Designing a minibinder against a putative bacterial HEPN domain protein

The site on this putative bacterial HEPN domain protein mixed aromatic and aliphatic side chains with acids and lysines, spread over helices and proline-rich loops. A binder had to cover the nonpolar surface while accommodating the charges beside it.

Target sequence: MNRWRDWYSQGVRDLEKACLDAEEGYHEWACFTAQQAAEKVTKALALRVGVEVWGHSVREILQVVSERVHIPPAVMDAARILDLYYIPPRYPNGFPSGRPADYFTRRESEEALRAARTILAFCEGVLSGERDA

Starting binder, a helical protein of 93 residues: SEEEEMKEYLEEFKEFLEKEGLDNPESLELIIKFLRFYISFLEGDDSEEFTDEDFDNMQKVLTGKQGSEIMKYINGLNVENLKKLLKFVESLQ

Predicted complex (target, then binder):
């Protein structure tokens, strides 16, 4: 794997793709891609501040990062929201009474994008401030 | 019955893959890898991965629309039925 800049750049690209997919109405894919974007930028931050992280949970990654950097509650809330989109809902019988398309709508993709932007802005702020110090 | 509903669900997914041209070996391998990873993730098991490269390759074989449709099929299933879907897709190779 390349340096933290490569992780960060890939995460930014994923967020841009998620935005396009959401605009085109592909909300489930947009939610998945938004979570991927946040995962990559938070892993980039972890690498930059010298902590080891594993897995796909944005919240757990940021929990480890919090040993070196203060994480505002709003950023942790955004991470919790994105982790919901990486863990699909489980239906008791395996066949929802509604349609899967009705489960993921514009509301879900807009929430995921907002959460991912919150995390990206936080990571960018920390990475920029660290270079200034 | 739930068994007949699942059989119909699997046939609908197969028809979707055929209609979209995703029943080719490259696409099936990526879908299978994603399913293995997703089941592993849901079970709290770290033994399966879906890497950045796998994600990028998936983006090359899928449009955003196709990705959304696949996720709709996946999100409609519990872990037990996801395992049945995985075995079914493996049988299409």
């Amino acid at each position: 794997m390349n340096r933290w800049r490569d992780w960060y750049s890939q995460g930014v690209r994923d967020l841009e793709k998620a935005c396009l997919d959401a605009e085109e109405g592909y909300h489930e894919w947009a939610c998945f891609t938004a979570q991927q974007a946040a995962e990559k930028v938070t892993k980039a931050l972890a690498l930059r501040v010298g902590v080891e992280v594993w897995g796909h949970s944005v919240r757990e990654i940021l929990q480890v990062v919090s040993e070196r950097v203060h994480i505002p509650p709003a950023v942790m809330d955004a991470a919790r929201i994105l982790d919901l989109y990486y863990i699909p809902p489980r239906y008791p019988n395996g066949f929802p009474s509604g349609r899967p398309a009705d489960y993921f709508t514009r509301r879900e993709s807009e929430e995921a994008l907002r959460a991912a932007r919150t995390i990206l802005a936080f990571c960018e702020g920390v990475l920029s401030g660290e270079r200034d110090a | 019955s739930e068994e007949e509903e699942m059989k119909e669900y699997l046939e609908e997914f197969k028809e979707f893959l055929e209609k979209e041209g995703l029943d080719n070996p490259e696409s099936l391998e990526l879908i299978i890898k994603f399913l293995r990873f997703y089941i592993s993730f849901l079970e709290g098991d770290d033994s399966e991965e879906f890497t950045d490269e796998d994600f990028d390759n998936m983006q090359k074989v899928l449009t955003g629309k196709q990705g959304s449709e696949i996720m709709k099929y996946i999100n409609g299933l519990n872990v037990e039925n996801l395992k049945k879907l995985l075995k079914f897709v493996e049988s299409l190779q």

All structures and outcomes here came from computer prediction, and none was measured in an assay. Each candidate carried substitutions in the binder and was compared with the template, the best design up to that point.

The first candidate combined Y38F and D52E, and its predicted binding was much weaker. In helix 2, Y38 had hydrogen-bonded to the backbone of target Y86 and rested against P88; in helix 3, D52 had lain against target W7 and K40. The candidate lost a hydroxyl and lengthened an acid, but it could not be placed reliably, and neither change could be singled out.

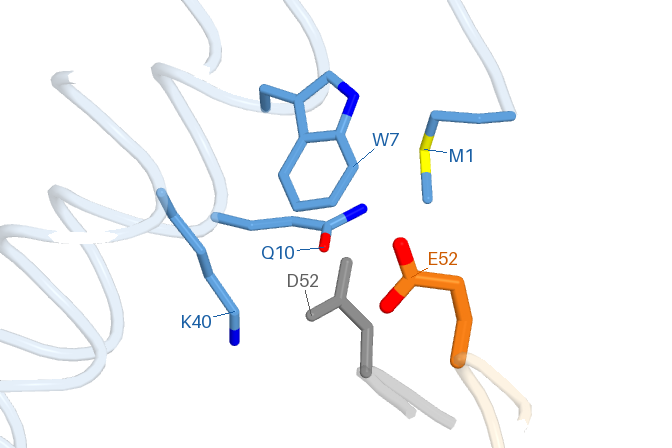
D52E overlaid on the earlier pose near target W7, Q10 and K40, with the old side chain gray, the new one orange and target residues blue. These views use one predicted model apiece and draw its polar contacts as dashes; a bond that most other predictions lack is treated as absent in the text.

E2D with M58R also weakened predicted binding greatly, leaving the pose uncertain. E2, in helix 1, had only grazed target N93 and F95, whereas M58, in helix 3, had leaned on target W29. A charge at that nonpolar contact was a plausible cause, though it was not tested alone.

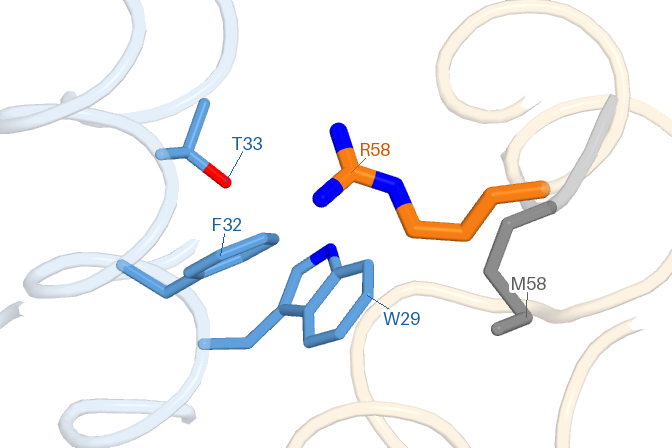
M58R overlaid on the earlier pose near target W29, F32 and T33.

Pairing D56A with K72L gave much weaker predicted binding. D56, in helix 3, had sat near the like charge of target D14, and K72, in helix 4, had touched target E28 and made a backbone hydrogen bond with it. Any relief of repulsion was not enough to preserve a reliable pose, and the two effects could not be separated.

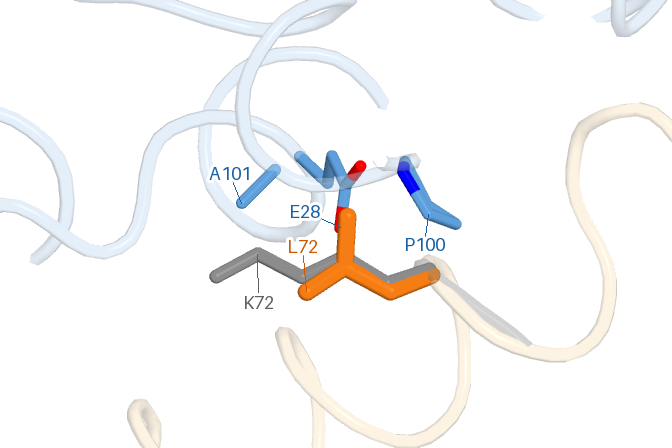
K72L overlaid on the earlier pose near target E28, P100 and A101.

With K72Y, predicted binding was essentially unchanged. The tyrosine left target E28 for the loop residues R99, P100 and A101, while binder S68 picked up contact with E28 and a hydrogen bond to the backbone of target Y26. This looked like an even exchange, and the template kept its lysine.

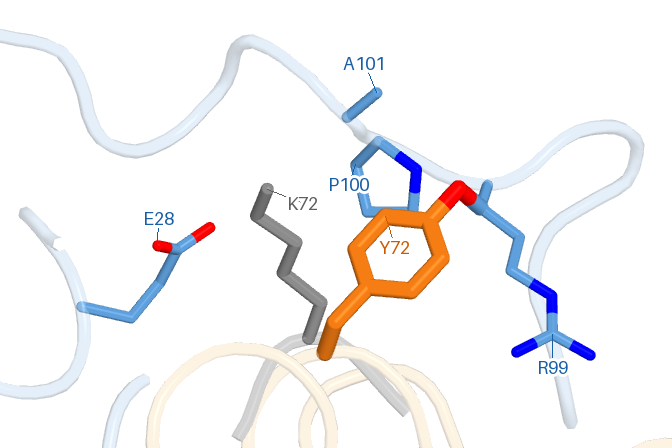
K72Y with target E28, R99, P100 and A101.

G67V made predicted binding much weaker. This helix 4 glycine had just brushed target W29. There may have been no room for a branched side chain, although the model offered no trustworthy pose to confirm it.

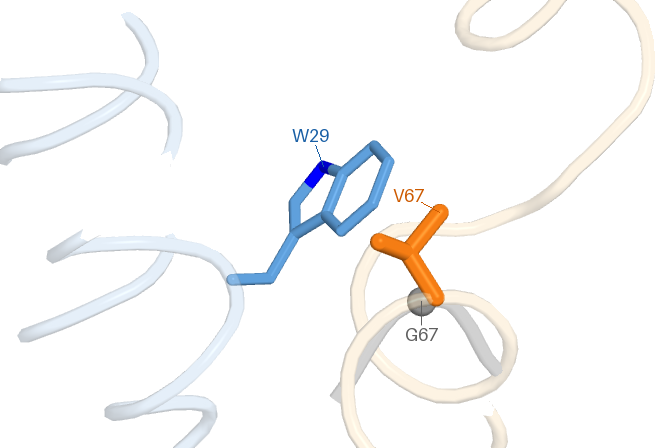
G67V overlaid on the earlier pose beside target W29.

For L42D, predicted binding was weaker. The leucine, in helix 2, had made a hydrophobic contact with target I87. The new pose was uncertain, but a short carboxylate would be expected to suit an isoleucine poorly.

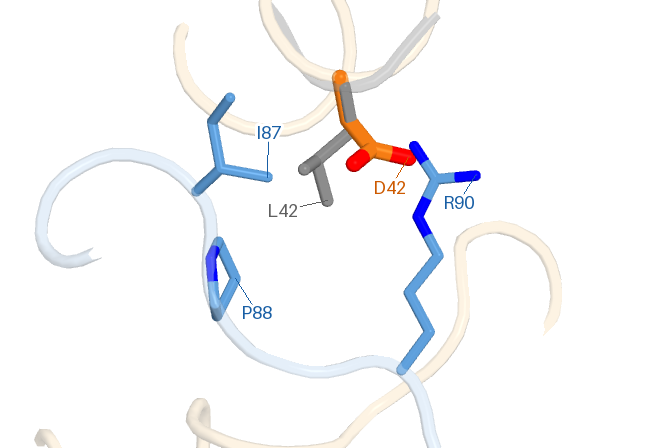
L42D overlaid on the earlier pose near target I87, P88 and R90.

K72H led to much weaker predicted binding, with no dependable placement to replace the lysine's contact with target E28. Since the uncharged tyrosine had been tolerated here, neither lost charge nor a ring was a sufficient explanation, and the contacts supplied no other.

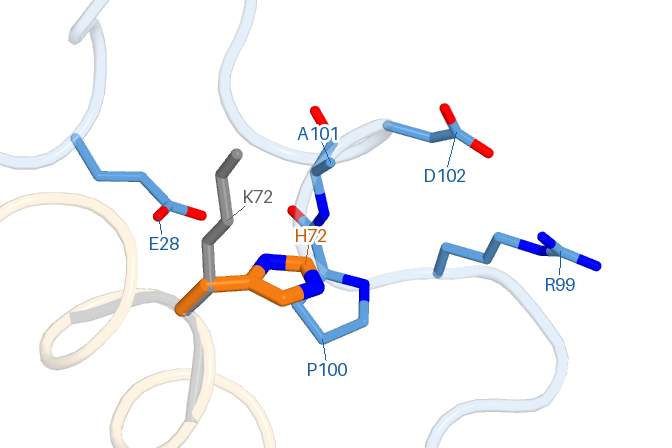
K72H overlaid on the earlier pose near target E28 and R99 through D102.

Predicted binding was much weaker with G67E, and the pose was again unresolved. A flexible acid and a nonpolar valine had now both failed beside target W29, suggesting that the position needed the smallness of glycine.

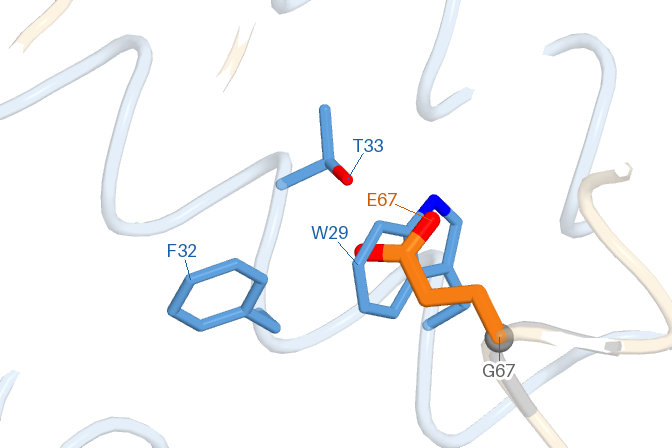
G67E overlaid on the earlier pose near target W29, F32 and T33.

D52N produced much stronger predicted binding and became the template. The asparagine stayed against target W7 and K40, so its own contacts did not explain the gain. The additions came in helix 4, where S68 hydrogen-bonded to the backbone of target Y26 and W29, and K72 formed a salt bridge with target D102. With target E39 nearby, exchanging an acid for a neutral amide may have let the whole binder settle better.

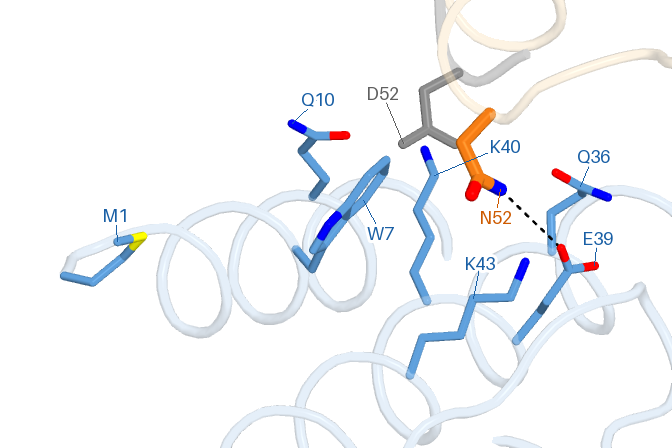
D52N among target W7, Q36, E39, K40 and K43.

Y73F and G76Q together strengthened predicted binding, and both were carried forward. At position 73 in helix 4, the ring stayed on target P100 without its hydroxyl. A turn along, G76 had only skimmed the target loop, whereas glutamine lay against P96 and hydrogen-bonded to the backbone of A101. Elsewhere, binder E49 and F50 gained hydrogen bonds to target H56 and binder F37 reached I87, while M58 lost target W29 and N81 lost a bond to the target G94 backbone. The glutamine's reach offered a possible explanation, but neither substitution was isolated.

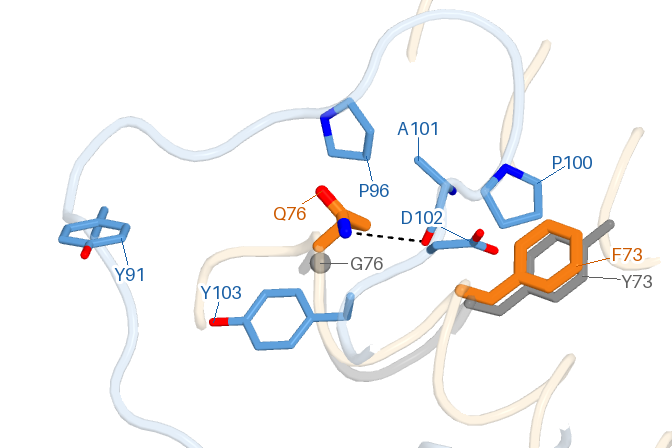
G76Q and Y73F with target Y91, P96, P100 and A101.

S68Y left predicted binding much weaker. The helix 4 serine had nestled against target Y26 and hydrogen-bonded to the backbone of target E28. A tyrosine probably could not fit so close to the main chain, and no convincing pose emerged.

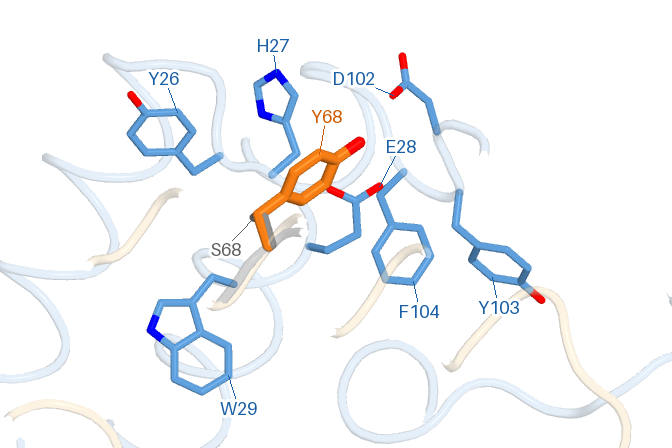
S68Y overlaid on the earlier pose near target Y26, H27, E28 and W29.

The reversion N52D made predicted binding much weaker. In this template, N52 touched target W7 and K40 and hydrogen-bonded to Q36, E39 and K43. Aspartate kept W7 and formed a salt bridge with K43, but put its negative charge close to E39; binder contacts with target H56, I87 and P96 also dropped away. An amide both donates and accepts hydrogen bonds, which probably suited this mixed-charge patch better than a carboxylate did.

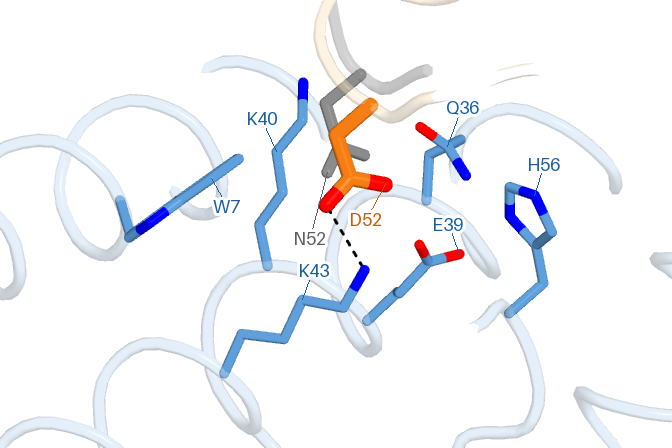
N52D among target W7, Q36, E39, K40 and K43.

When S1G was combined with G64P, predicted binding was much weaker and the binder could not be positioned with confidence. S1 had made no lasting target contact, while G64, at the start of helix 4, had lightly touched target K17, D21, Y26 and W29. Proline's bulk or restricted backbone was the likelier problem, though the pair left that unproven.

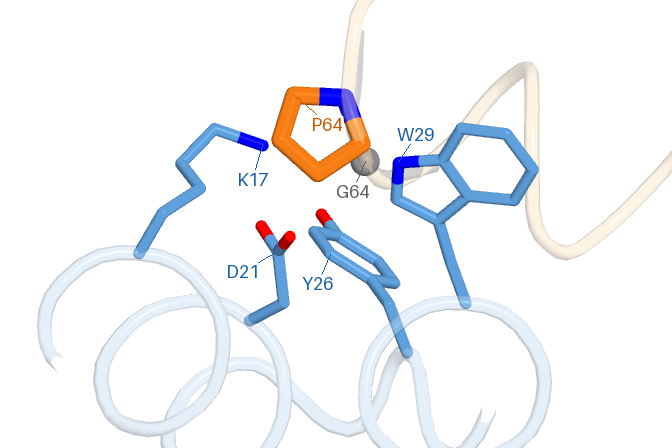
G64P overlaid on the earlier pose near target K17, D21, Y26 and W29.

Y38T gave stronger predicted binding and joined the template. By this stage the tyrosine lay against target I87 and R90 and hydrogen-bonded to R90; threonine hardly reached either. Binder E49 also lost its bond to target H56, but M58 regained target W29 and M71 reached target F32. Removing the large ring may have allowed closer seating on those aromatics, so the tyrosine's contacts had apparently been dispensable.

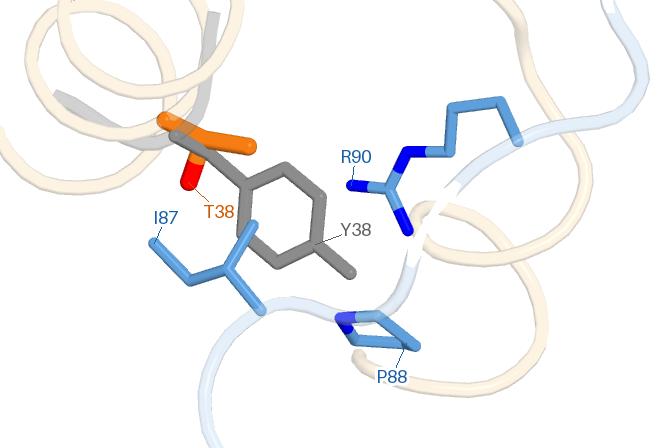
Y38T with target I87, P88 and R90.

F37P with L77F weakened predicted binding sharply and yielded no credible pose. F37, in helix 2, had covered target H56, Y86 and I87, and the loop residue L77 had touched target P96 and made a backbone hydrogen bond with R90. Proline removed an aromatic ring and could have distorted the helix, but the bulkier residue at 77 might also have contributed.

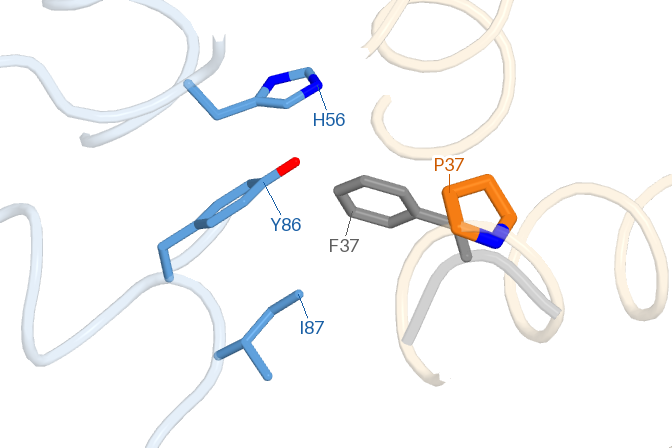
F37P overlaid on the earlier pose near target H56, Y86 and I87.

With N75P, predicted binding was much weaker. N75, in helix 4, had contacted target P88 and Y103 and hydrogen-bonded to R90 through both side chain and backbone. Proline retained only P88. Binder Q59 gained contact with target K17, but L42 lost target I87, and N52 and S68 lost bonds to target Q36 and Y26. Losing the R90 anchor, perhaps along with helix geometry, seemed to unsettle distant parts of the interface.

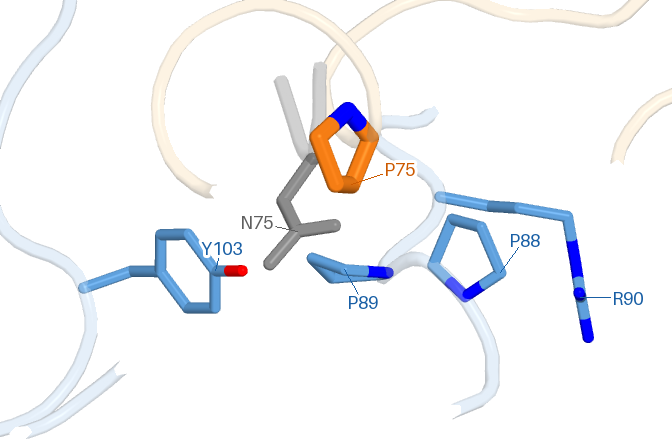
N75P with target P88, P89, R90 and Y103.

The best design overall carried Y38T, D52N, Y73F and G76Q. Its predicted binding was much stronger than that of the starting binder, and its interface was modelled with confidence.

Final binder: SEEEEMKEYLEEFKEFLEKEGLDNPESLELIIKFLRFTISFLEGDDSEEFTNEDFDNMQKVLTGKQGSEIMKFINQLNVENLKKLLKFVESLQ

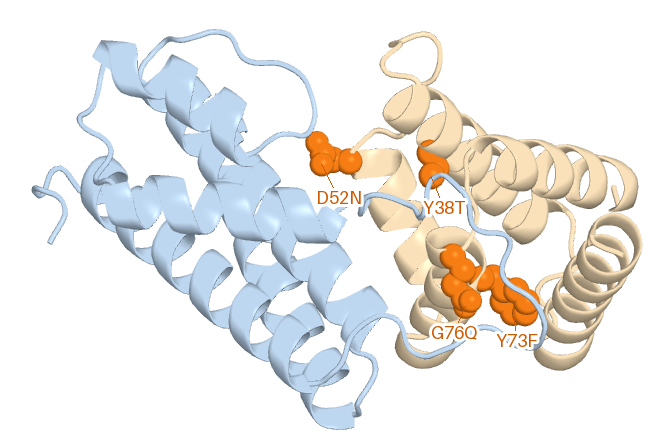
The final complex, with the target pale blue, the binder pale orange and side chains that differ from the start as orange spheres.

Taken together, the predictions favored nonpolar cover over two target patches: binder F34, F55, M58, L62 and M71 around W29 and F32, and binder F37, F41 and L42 around Y86 and I87. Of these binder positions, only 42 was changed alone, so the rest were supported mainly by their modelled contacts. Threonine was preferred to tyrosine at 38, and phenylalanine at 73 with glutamine at 76 was favored as a pair along the target's P96 to A101 loop.

Among the polar positions, the clearest preference was for a neutral amide at binder 52, facing target Q36, E39 and K43. The predictions also favored asparagine at 75 for target R90, glycine at 67 beside target W29, and a small hydrogen-bonding serine at 68 against the target backbone, while 72 accepted lysine or tyrosine. They argued against aspartate at 42 or 52, added bulk at 67 or 68, histidine at 72, and proline in the contacting helices, most directly at 75.